The target is a putative Fis-like DNA-binding protein from Betaproteobacteria, possibly a single domain of it.

Target sequence: MSKQSIDECVKDSLQTYFEDLRGIEPDGLYDLIVKAVERPMLELVMNKAGNNQSRAAQWLGLNRNTLRKKLLEHRLLAD

Starting nanobody (both chains are numbered sequentially): QVQLQESGGGLVQPGGSLRLSCAASGSVFFDSAVGWYRQAPGKQREPVAISSTEDGTNYAEPVKGRFTISRDNAQNKVYLQMNSLKPEDTAVYYCWLFDFTRPRSSWGQGTQVTVSS

This is the structural model for those sequences.
């Protein structure tokens, strides 16, 4: 099986993460997972939208200011 | 592939301090868990300090209150401030990064920390 569904990838990554922690309690896990998924989504959508933030925000269902904040946090927006 | 490079190791007396630094290339720390592991001679590599987000941190029990992890997402660096060092802290310290979009962790080459009189 060469491809995994999104849910399988998330479960496999979480299992690996817990194994790496070796009993250290996780903290901030929700944000970590959401941010990790956000980056590739934002990269692709911005590329398809021709780097037009207003268009990408419409497509994503986000406020433009929210999208801009996420793009800056992920360093997907130049100075 | 993410490449990690540690620095700041060395020889220090018990009770002393060291600050480890790790620089990453090819990654964005904002969406990754980063941290420090250590391996003493003859022992398994063990986690020391994990920063899962800017505010999410956890520490192994033997280092709580003495070690502080911090991260600089803008420069892709993670730091470990080690205070009140003890001989049992002697180990090779490895920088670690986990990106949930990838199947495996990234590791640095390690930096030696030796606590001895």
């Amino acid at each position: 099986m060469s491809k995994q569904s999104i849910d399988e990838c998330v479960k496999d990554s979480l299992q690996t993460y817990f194994e790496d922690l070796r009993g250290i309690e996780p903290d901030g896990l929700y944000d970590l997972i959401v941010k990790a998924v956000e980056r590739p989504m934002l990269e692709l959508v911005m590329n398809k939208a021709g780097n037009n933030q207003s268009r990408a925000a419409q497509w994503l269902g986000l406020n433009r200011n929210t999208l801009r904040k996420k793009l800056l946090e992920h360093r997907l927006l130049a100075d | 592939q993410v490449q990690l490079q540690e620095s700041g190791g060395g020889l220090v007396q018990p009770g002393g301090s060291l600050r480890l630094s790790c620089a990453a290339s090819g990654s964005v720390f904002f969406d990754s868990a980063v941290g420090w592991y250590r391996q003493a001679p003859g022992k398994q590599r063990e986690p020391v300090a994990i920063s899962s987000t800017e505010d999410g941190t956890n520490y192994a029990e033997p280092v709580k209150g003495r070690f502080t992890i911090s991260r600089d997402n803008a420069q892709n660096k993670v730091y470990l401030q080690m205070n009140s060092l003890k001989p049992e802290d002697t180990a090779v310290y490895y920088c670690w990064l986990f990106d949930f979009t990838r199947p495996r962790s990234s590791w640095g080459q390690g930096t030696q920390v030796t606590v001895s009189s």

All structures and binding effects here are computed predictions, not experimental measurements.

## Candidate 1

Problem: In the starting nanobody, CDR2's Thr53 rests against target Gly28, Asp31 and Leu32, and CDR3's Phe100 against target Ser13, Leu14, Tyr17, Leu32 and Ile33. Is any binding benefit predicted from Thr53→Trp + Phe100→Asn?

Solution: None. The pair is a predicted liability, and the starting design remains the parent. No reliable complex emerges, but asparagine plausibly suits Phe100's largely hydrophobic site poorly, and tryptophan may crowd position 53.

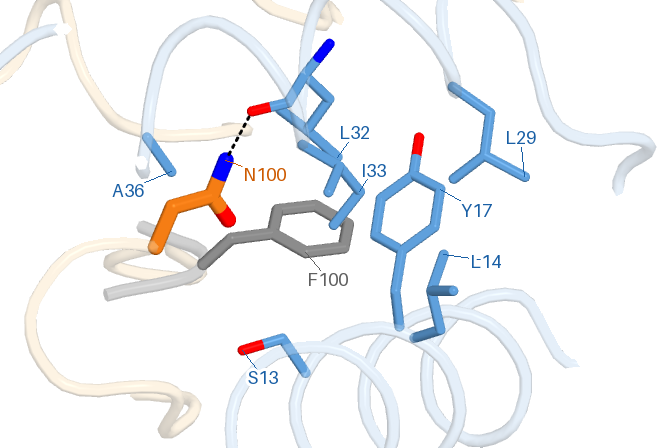
Phe100→Asn near target Leu14, Tyr17, Leu32 and Ile33, with the old side chain gray, the new one orange and target residues blue. Throughout, dashed lines are the polar contacts of just the one model drawn; only those that persist from model to model count as bonds in the text.

## Candidate 2

Problem: Ala33 in CDR1 lies against target Tyr17 and Leu32, while Pro103 in CDR3 grazes target Thr16. Should Ala33→Ile + Pro103→Gln be considered a predicted gain-of-binding variant?

Solution: No, it loses predicted binding. Its placement on the target is uncertain, though isoleucine may be too bulky for the space alanine fills.

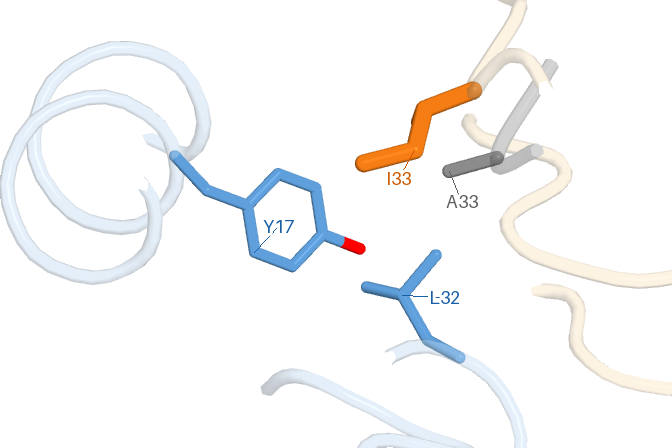
Ala33→Ile beside target Tyr17 and Leu32.

## Candidate 3

Problem: Thr53 touches target Gly28, Asp31 and Leu32, and CDR3's Ser105 hydrogen-bonds to target Asp20. If Thr53→Glu + Ser105→Tyr were adopted, would it be worth keeping for predicted binding?

Solution: No, predicted binding declines, and no dependable pose is found. Glutamate could repel target Asp31, and tyrosine is probably too long to reproduce serine's hydrogen bond.

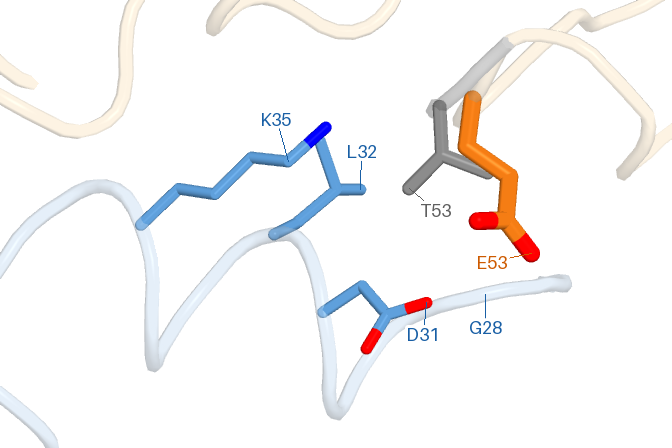
Thr53→Glu near target Gly28, Asp31, Leu32 and Lys35.

## Candidate 4

Problem: Gly56 in CDR2 brushes target Asp27, and Phe98 in CDR3 covers target Ser13, Thr16 and Tyr17. Is any binding benefit expected from Gly56→Val + Phe98→Pro?

Solution: None; binding is predicted to suffer, with no clear docking arrangement. Proline removes an aromatic face, and both mutations restrict the backbone, possibly distorting their loops.

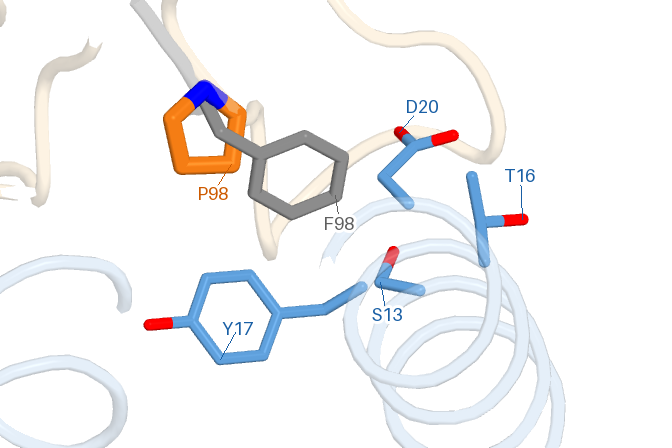
Phe98→Pro near target Ser13, Thr16, Tyr17 and Asp20.

## Candidate 5

Problem: Asp99 in CDR3 forms a salt bridge with target Arg39, while Phe100 fills its hydrophobic site. Should Asp99→Trp + Phe100→Glu count as a predicted gain-of-binding variant?

Solution: No, it is predicted to lose binding. The pose is unresolved, but tryptophan cannot form the salt bridge, and burying glutamate among nonpolar residues is likely costly.

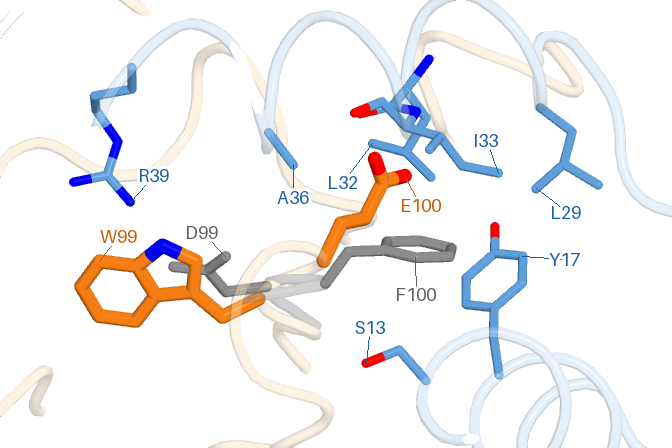
Phe100→Glu + Asp99→Trp, laid onto the parent's pose, near target Tyr17, Leu32, Ile33 and Arg39.

## Candidate 6

Problem: Asn58 in CDR2 touches target Ile24 and hydrogen-bonds to the backbone of target Glu25. Arg102 in CDR3 has no steady partner. Would Asn58→Ser + Arg102→Leu be worth keeping for predicted binding?

Solution: Yes, predicted binding improves, and this becomes the parent. Ser58 bonds to the backbone of both target Glu25 and Asp27, so a short hydroxyl side chain may fit this loop well. Leu102 makes no lasting contact, and Asp99 loses its salt bridge. Neither mutation can be credited alone.

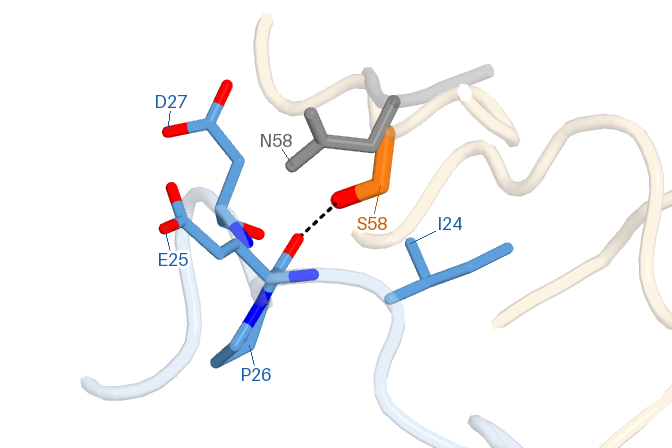
Asn58→Ser beside target Ile24, Glu25, Pro26 and Asp27.

## Candidate 7

Problem: Ser52 in CDR2 hydrogen-bonds to the backbone of target Asp27, while Thr101 in CDR3 has no consistent contact in this parent. Is any binding benefit predicted from Ser52→Ala + Thr101→Leu?

Solution: Yes, a predicted benefit, and both mutations carry forward. Ala52 trades its hydrogen bond for contact with target Leu32, Leu101 reaches target Ala36 and Pro40, and nanobody Asp31 gains a hydrogen bond to target His74. The added hydrophobic contact plausibly helps.

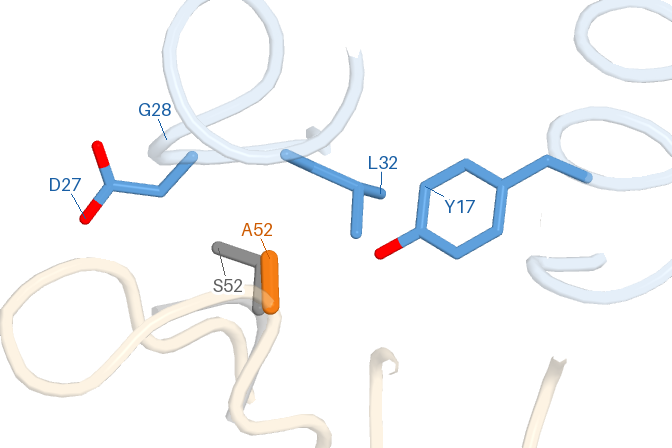
Ser52→Ala near target Tyr17, Asp27, Gly28 and Leu32.

## Candidate 8

Problem: Ser32 in CDR1 skims target Leu32, and Pro103 now rests on target Ser13. Should Ser32→Lys + Pro103→Gly be considered a predicted gain-of-binding variant?

Solution: Yes, it gains predicted binding and becomes the parent. Lys32 only grazes target Leu32, and Gly103 target Ser13 and Thr16. Nanobody Val28 picks up target Arg75, while the bond to target His74 disappears. These contacts do not explain the gain, though glycine might let CDR3 settle more comfortably.

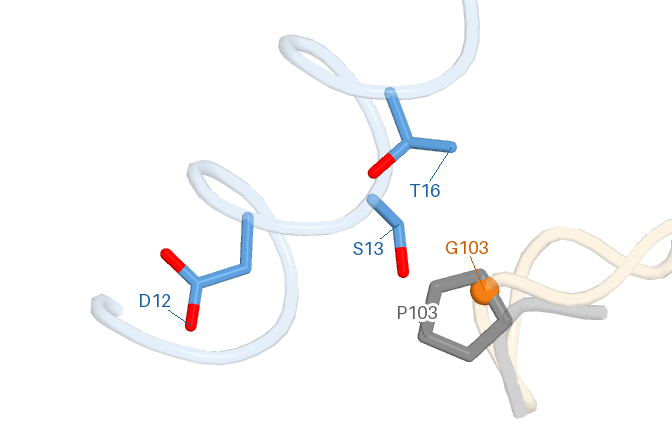
Pro103→Gly near target Asp12, Ser13 and Thr16.

## Candidate 9

Problem: Phe100 now nestles among target Val10, Ser13, Leu14, Ile33 and Ala36, and Leu101 covers target Ala36, Val37 and Pro40. Would Phe100→Thr + Leu101→Phe be worth keeping for predicted binding?

Solution: No, predicted binding declines. Thr100 keeps the parent's main-chain hydrogen bond to target Ser13 but otherwise touches only target Leu32 and Ala36. Phe101 retains only Pro40. Threonine seems too small for its site, and the flat ring at 101 a poorer fit than leucine.

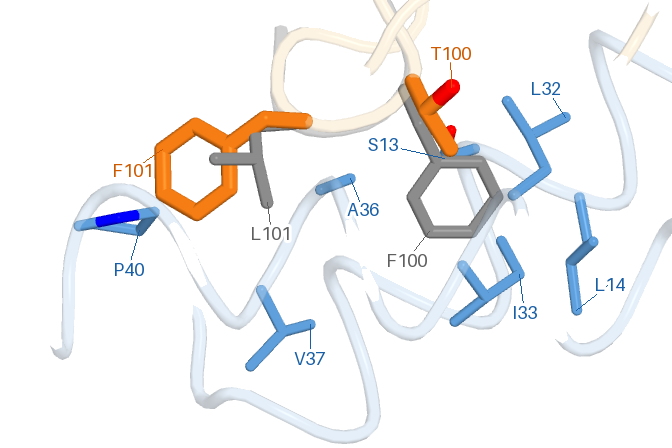
Phe100→Thr + Leu101→Phe near target Leu14, Ile33, Ala36, Val37 and Pro40.

## Candidate 10

Problem: Val28 in CDR1 leans on target Arg75, and Ser58 bonds to the backbone of target Glu25 and Asp27. Is any binding benefit expected from Val28→Asp + Ser58→Phe?

Solution: No predicted benefit and no harm, so the parent stays. Asp28 forms salt bridges with target Arg39 and Arg75, and Phe58 spreads over target Leu21, Ile24, Pro26 and Asp27. However, serine's hydrogen bonds go, as do nanobody Thr57's bond to Asp27 and Ile50's contact with Leu21. Gains and losses may cancel.

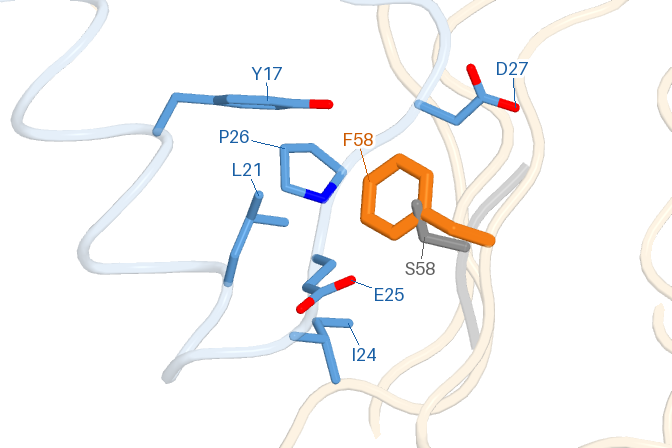
Ser58→Phe near target Leu21, Ile24, Pro26 and Asp27.

## Candidate 11

Problem: Thr57 in CDR2 bonds through its backbone to target Asp27, and Leu101 touches target Ala36, Val37 and Pro40. Should Thr57→Ser + Leu101→Tyr count as a predicted gain-of-binding variant?

Solution: No, it loses predicted binding. Ser57 preserves the bond, but Tyr101, like phenylalanine earlier, holds only Pro40. This patch appears to prefer a branched aliphatic side chain to a ring.

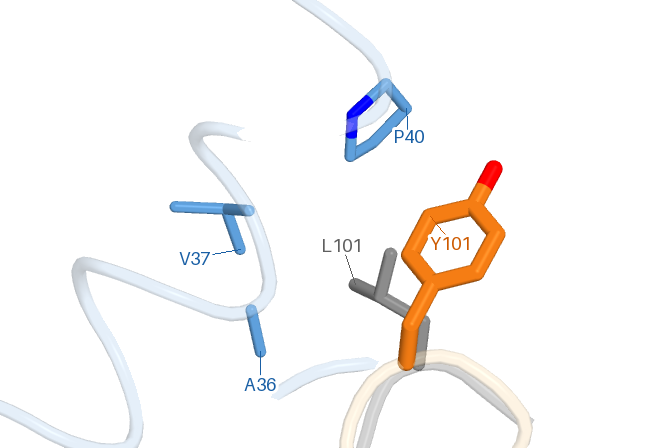
Leu101→Tyr beside target Ala36, Val37 and Pro40.

## Candidate 12

Problem: Thr57 makes its backbone bond to target Asp27, and Phe100 reaches target Val10, Ser13, Leu14, Ile33 and Ala36. Would Thr57→Ala + Phe100→Tyr be worth adopting for predicted binding?

Solution: No, predicted binding declines sharply. Ala57 keeps the bond, and Tyr100 loses only Val10, too little to explain such a drop. Tyrosine's hydroxyl may be poorly tolerated in nonpolar surroundings, although Ala57 could contribute.

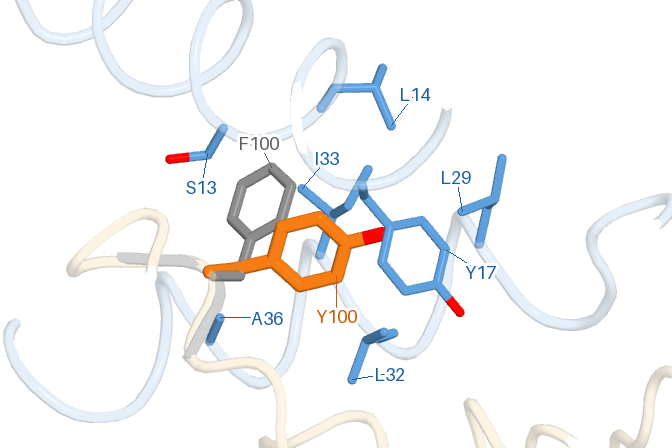
Phe100→Tyr near target Ser13, Leu14, Ile33 and Ala36.

## Candidate 13

Problem: Tyr59 in CDR2 lightly contacts target Ile24, and Phe100 sits by target Val10, Leu14 and Ile33. Is any binding benefit predicted from Tyr59→Trp + Phe100→His?

Solution: None. The pair is a large predicted liability. Trp59 remains peripheral. His100 adds a hydrogen bond to target Ser13 and touches target Tyr17 and Leu32, but loses Val10 and Ala36. A polar ring probably cannot match phenylalanine's hydrophobic burial.

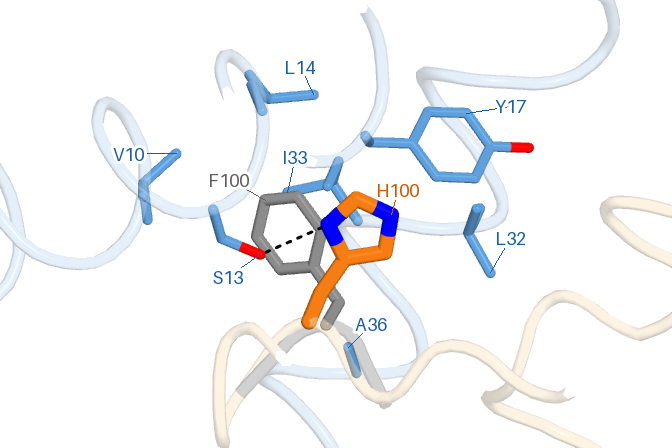
Phe100→His near target Val10, Ser13, Leu14, Tyr17 and Ile33.

## Candidate 14

Problem: Phe30 in CDR1 lies against target Lys35, Glu73 and His74, while Gly56 skims target Asp27 and Gly28. Should Phe30→Trp + Gly56→Ala be considered a predicted gain-of-binding variant?

Solution: No, predicted binding weakens. Trp30 keeps those contacts and adds a hydrogen bond to the backbone of target Glu73. Ala56 presses on target Asp27, and nanobody Thr57 and Ser58 both lose their bonds to it. Even a methyl group may displace this part of CDR2.

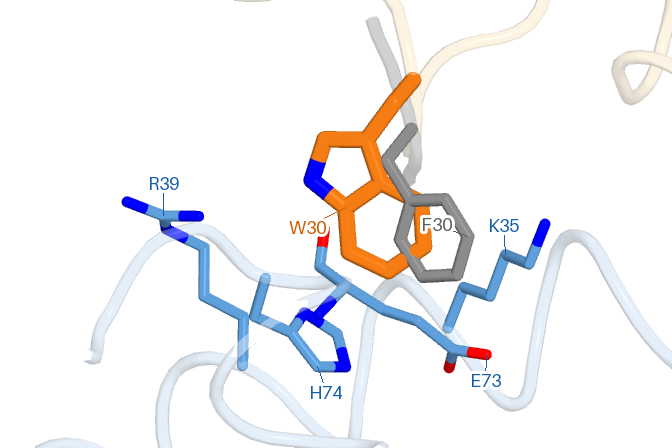
Phe30→Trp near target Lys35, Arg39, Glu73 and His74.

## Candidate 15

Problem: Gly56 sits at the edge of target Asp27 and Gly28, and Phe100 contacts target Val10, Ser13, Leu14, Ile33 and Ala36. Would Gly56→Tyr + Phe100→Gln be worth keeping for predicted binding?

Solution: No, predicted binding falls steeply. Gln100 bonds to the backbone of target Leu32 but abandons Val10, Leu14 and Ile33. Tyr56 lies across target Asp27, Gly28 and Asp31. Nanobody Phe30 leaves target Lys35 and Glu73 for Arg75, and Asp55 approaches the like-charged target Asp31. A new salt bridge from nanobody Glu54 to Arg75 apparently cannot offset this and the lost hydrophobic burial.

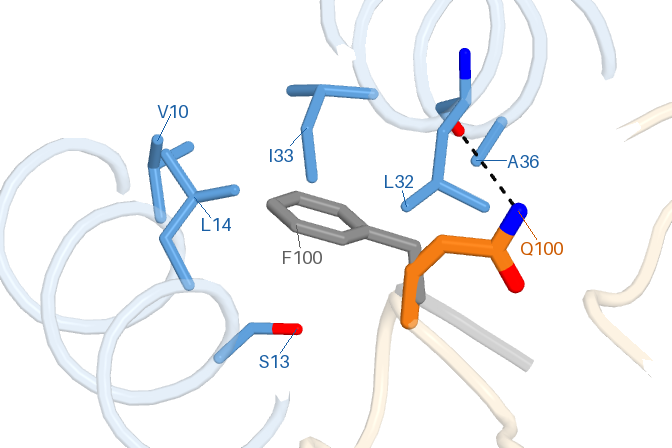
Phe100→Gln near target Val10, Leu14, Leu32, Ile33 and Ala36.

## Candidate 16

Problem: Nanobody Asp31 in CDR1 touches target Lys35 and pairs with target Arg39, while Phe98 covers target Thr16 and Tyr17. Is any binding benefit expected from Asp31→Glu + Phe98→Leu?

Solution: None; it is a predicted liability. Glu31 keeps the salt bridge and bonds to target His74 but leaves Lys35, and nanobody Phe30 again slips from Lys35 and Glu73 to Arg75. Leu98 loses Thr16. The longer acid may shift CDR1, while leucine covers less of the helix.

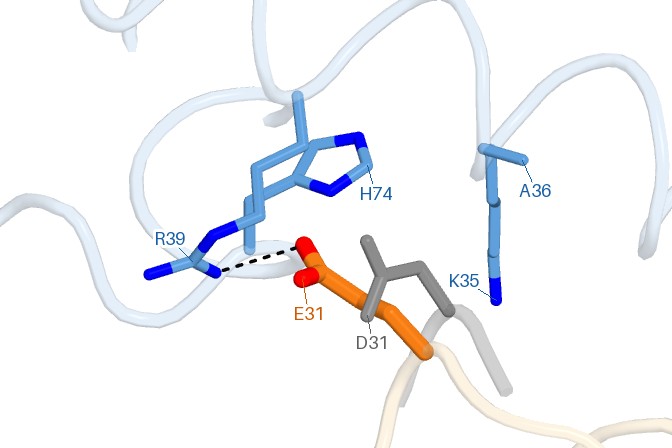
Asp31→Glu near target Lys35, Ala36, Arg39 and His74.

## Candidate 17

Problem: Ala52 now only brushes target Tyr17, Asp27, Gly28 and Leu32, and Phe98 rests on target Thr16 and Tyr17. Should Ala52→Ser + Phe98→Tyr count as a predicted gain-of-binding variant?

Solution: No, predicted binding is about neutral, and the parent stays. Ser52 restores its bond to the backbone of target Asp27. Tyr98 keeps both contacts and bonds to the backbone of target Ser13. The new bonds may merely repay the cost of taking hydroxyls out of water.

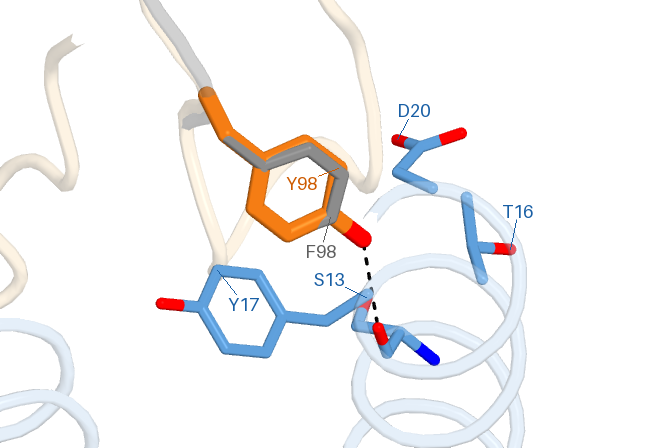
Phe98→Tyr near target Ser13, Thr16, Tyr17 and Asp20.

## What the target favors

The best design is candidate 8, carrying Ser32→Lys + Ser52→Ala + Asn58→Ser + Thr101→Leu + Arg102→Leu + Pro103→Gly. It is predicted to bind far better than the start, with moderate confidence in its interface.

Final sequence: QVQLQESGGGLVQPGGSLRLSCAASGSVFFDKAVGWYRQAPGKQREPVAISATEDGTSYAEPVKGRFTISRDNAQNKVYLQMNSLKPEDTAVYYCWLFDFLLGRSSWGQGTQVTVSS

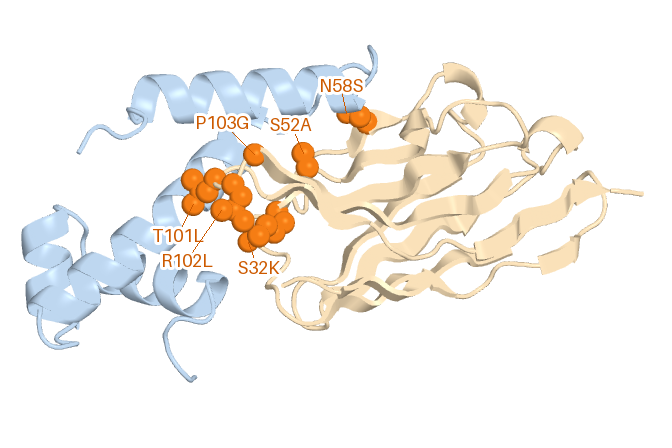
The final complex, with the target pale blue, the nanobody pale orange and the side chains that differ from the start as orange spheres.

Because mutations came in pairs, preferences at single positions are inferences. The predictions most consistently favor hydrophobic CDR3 side chains against the target's helices: Phe100 among target Val10, Leu14, Ile33 and Ala36, Leu101 over target Ala36, Val37 and Pro40, and phenylalanine or tyrosine at 98 against target Thr16 and Tyr17.

Around this core, they favor small residues at nanobody positions 33, 52 and 53 near target Leu32, and Gly56 and Ser58 beside the target's Glu25–Asp27 loop, although phenylalanine at 58 is tolerated alongside Asp28. Nanobody Phe30 and Asp31 supply a ring and a short acid for target Lys35, Arg39 and His74, while Ser105 bonds to target Asp20.

The predictions argue against polar or charged residues at 100, even tyrosine, against rings at 101, and against added bulk at 33, 53 or 56. They do not favor extra hydrogen bonds bought at the expense of hydrophobic fit.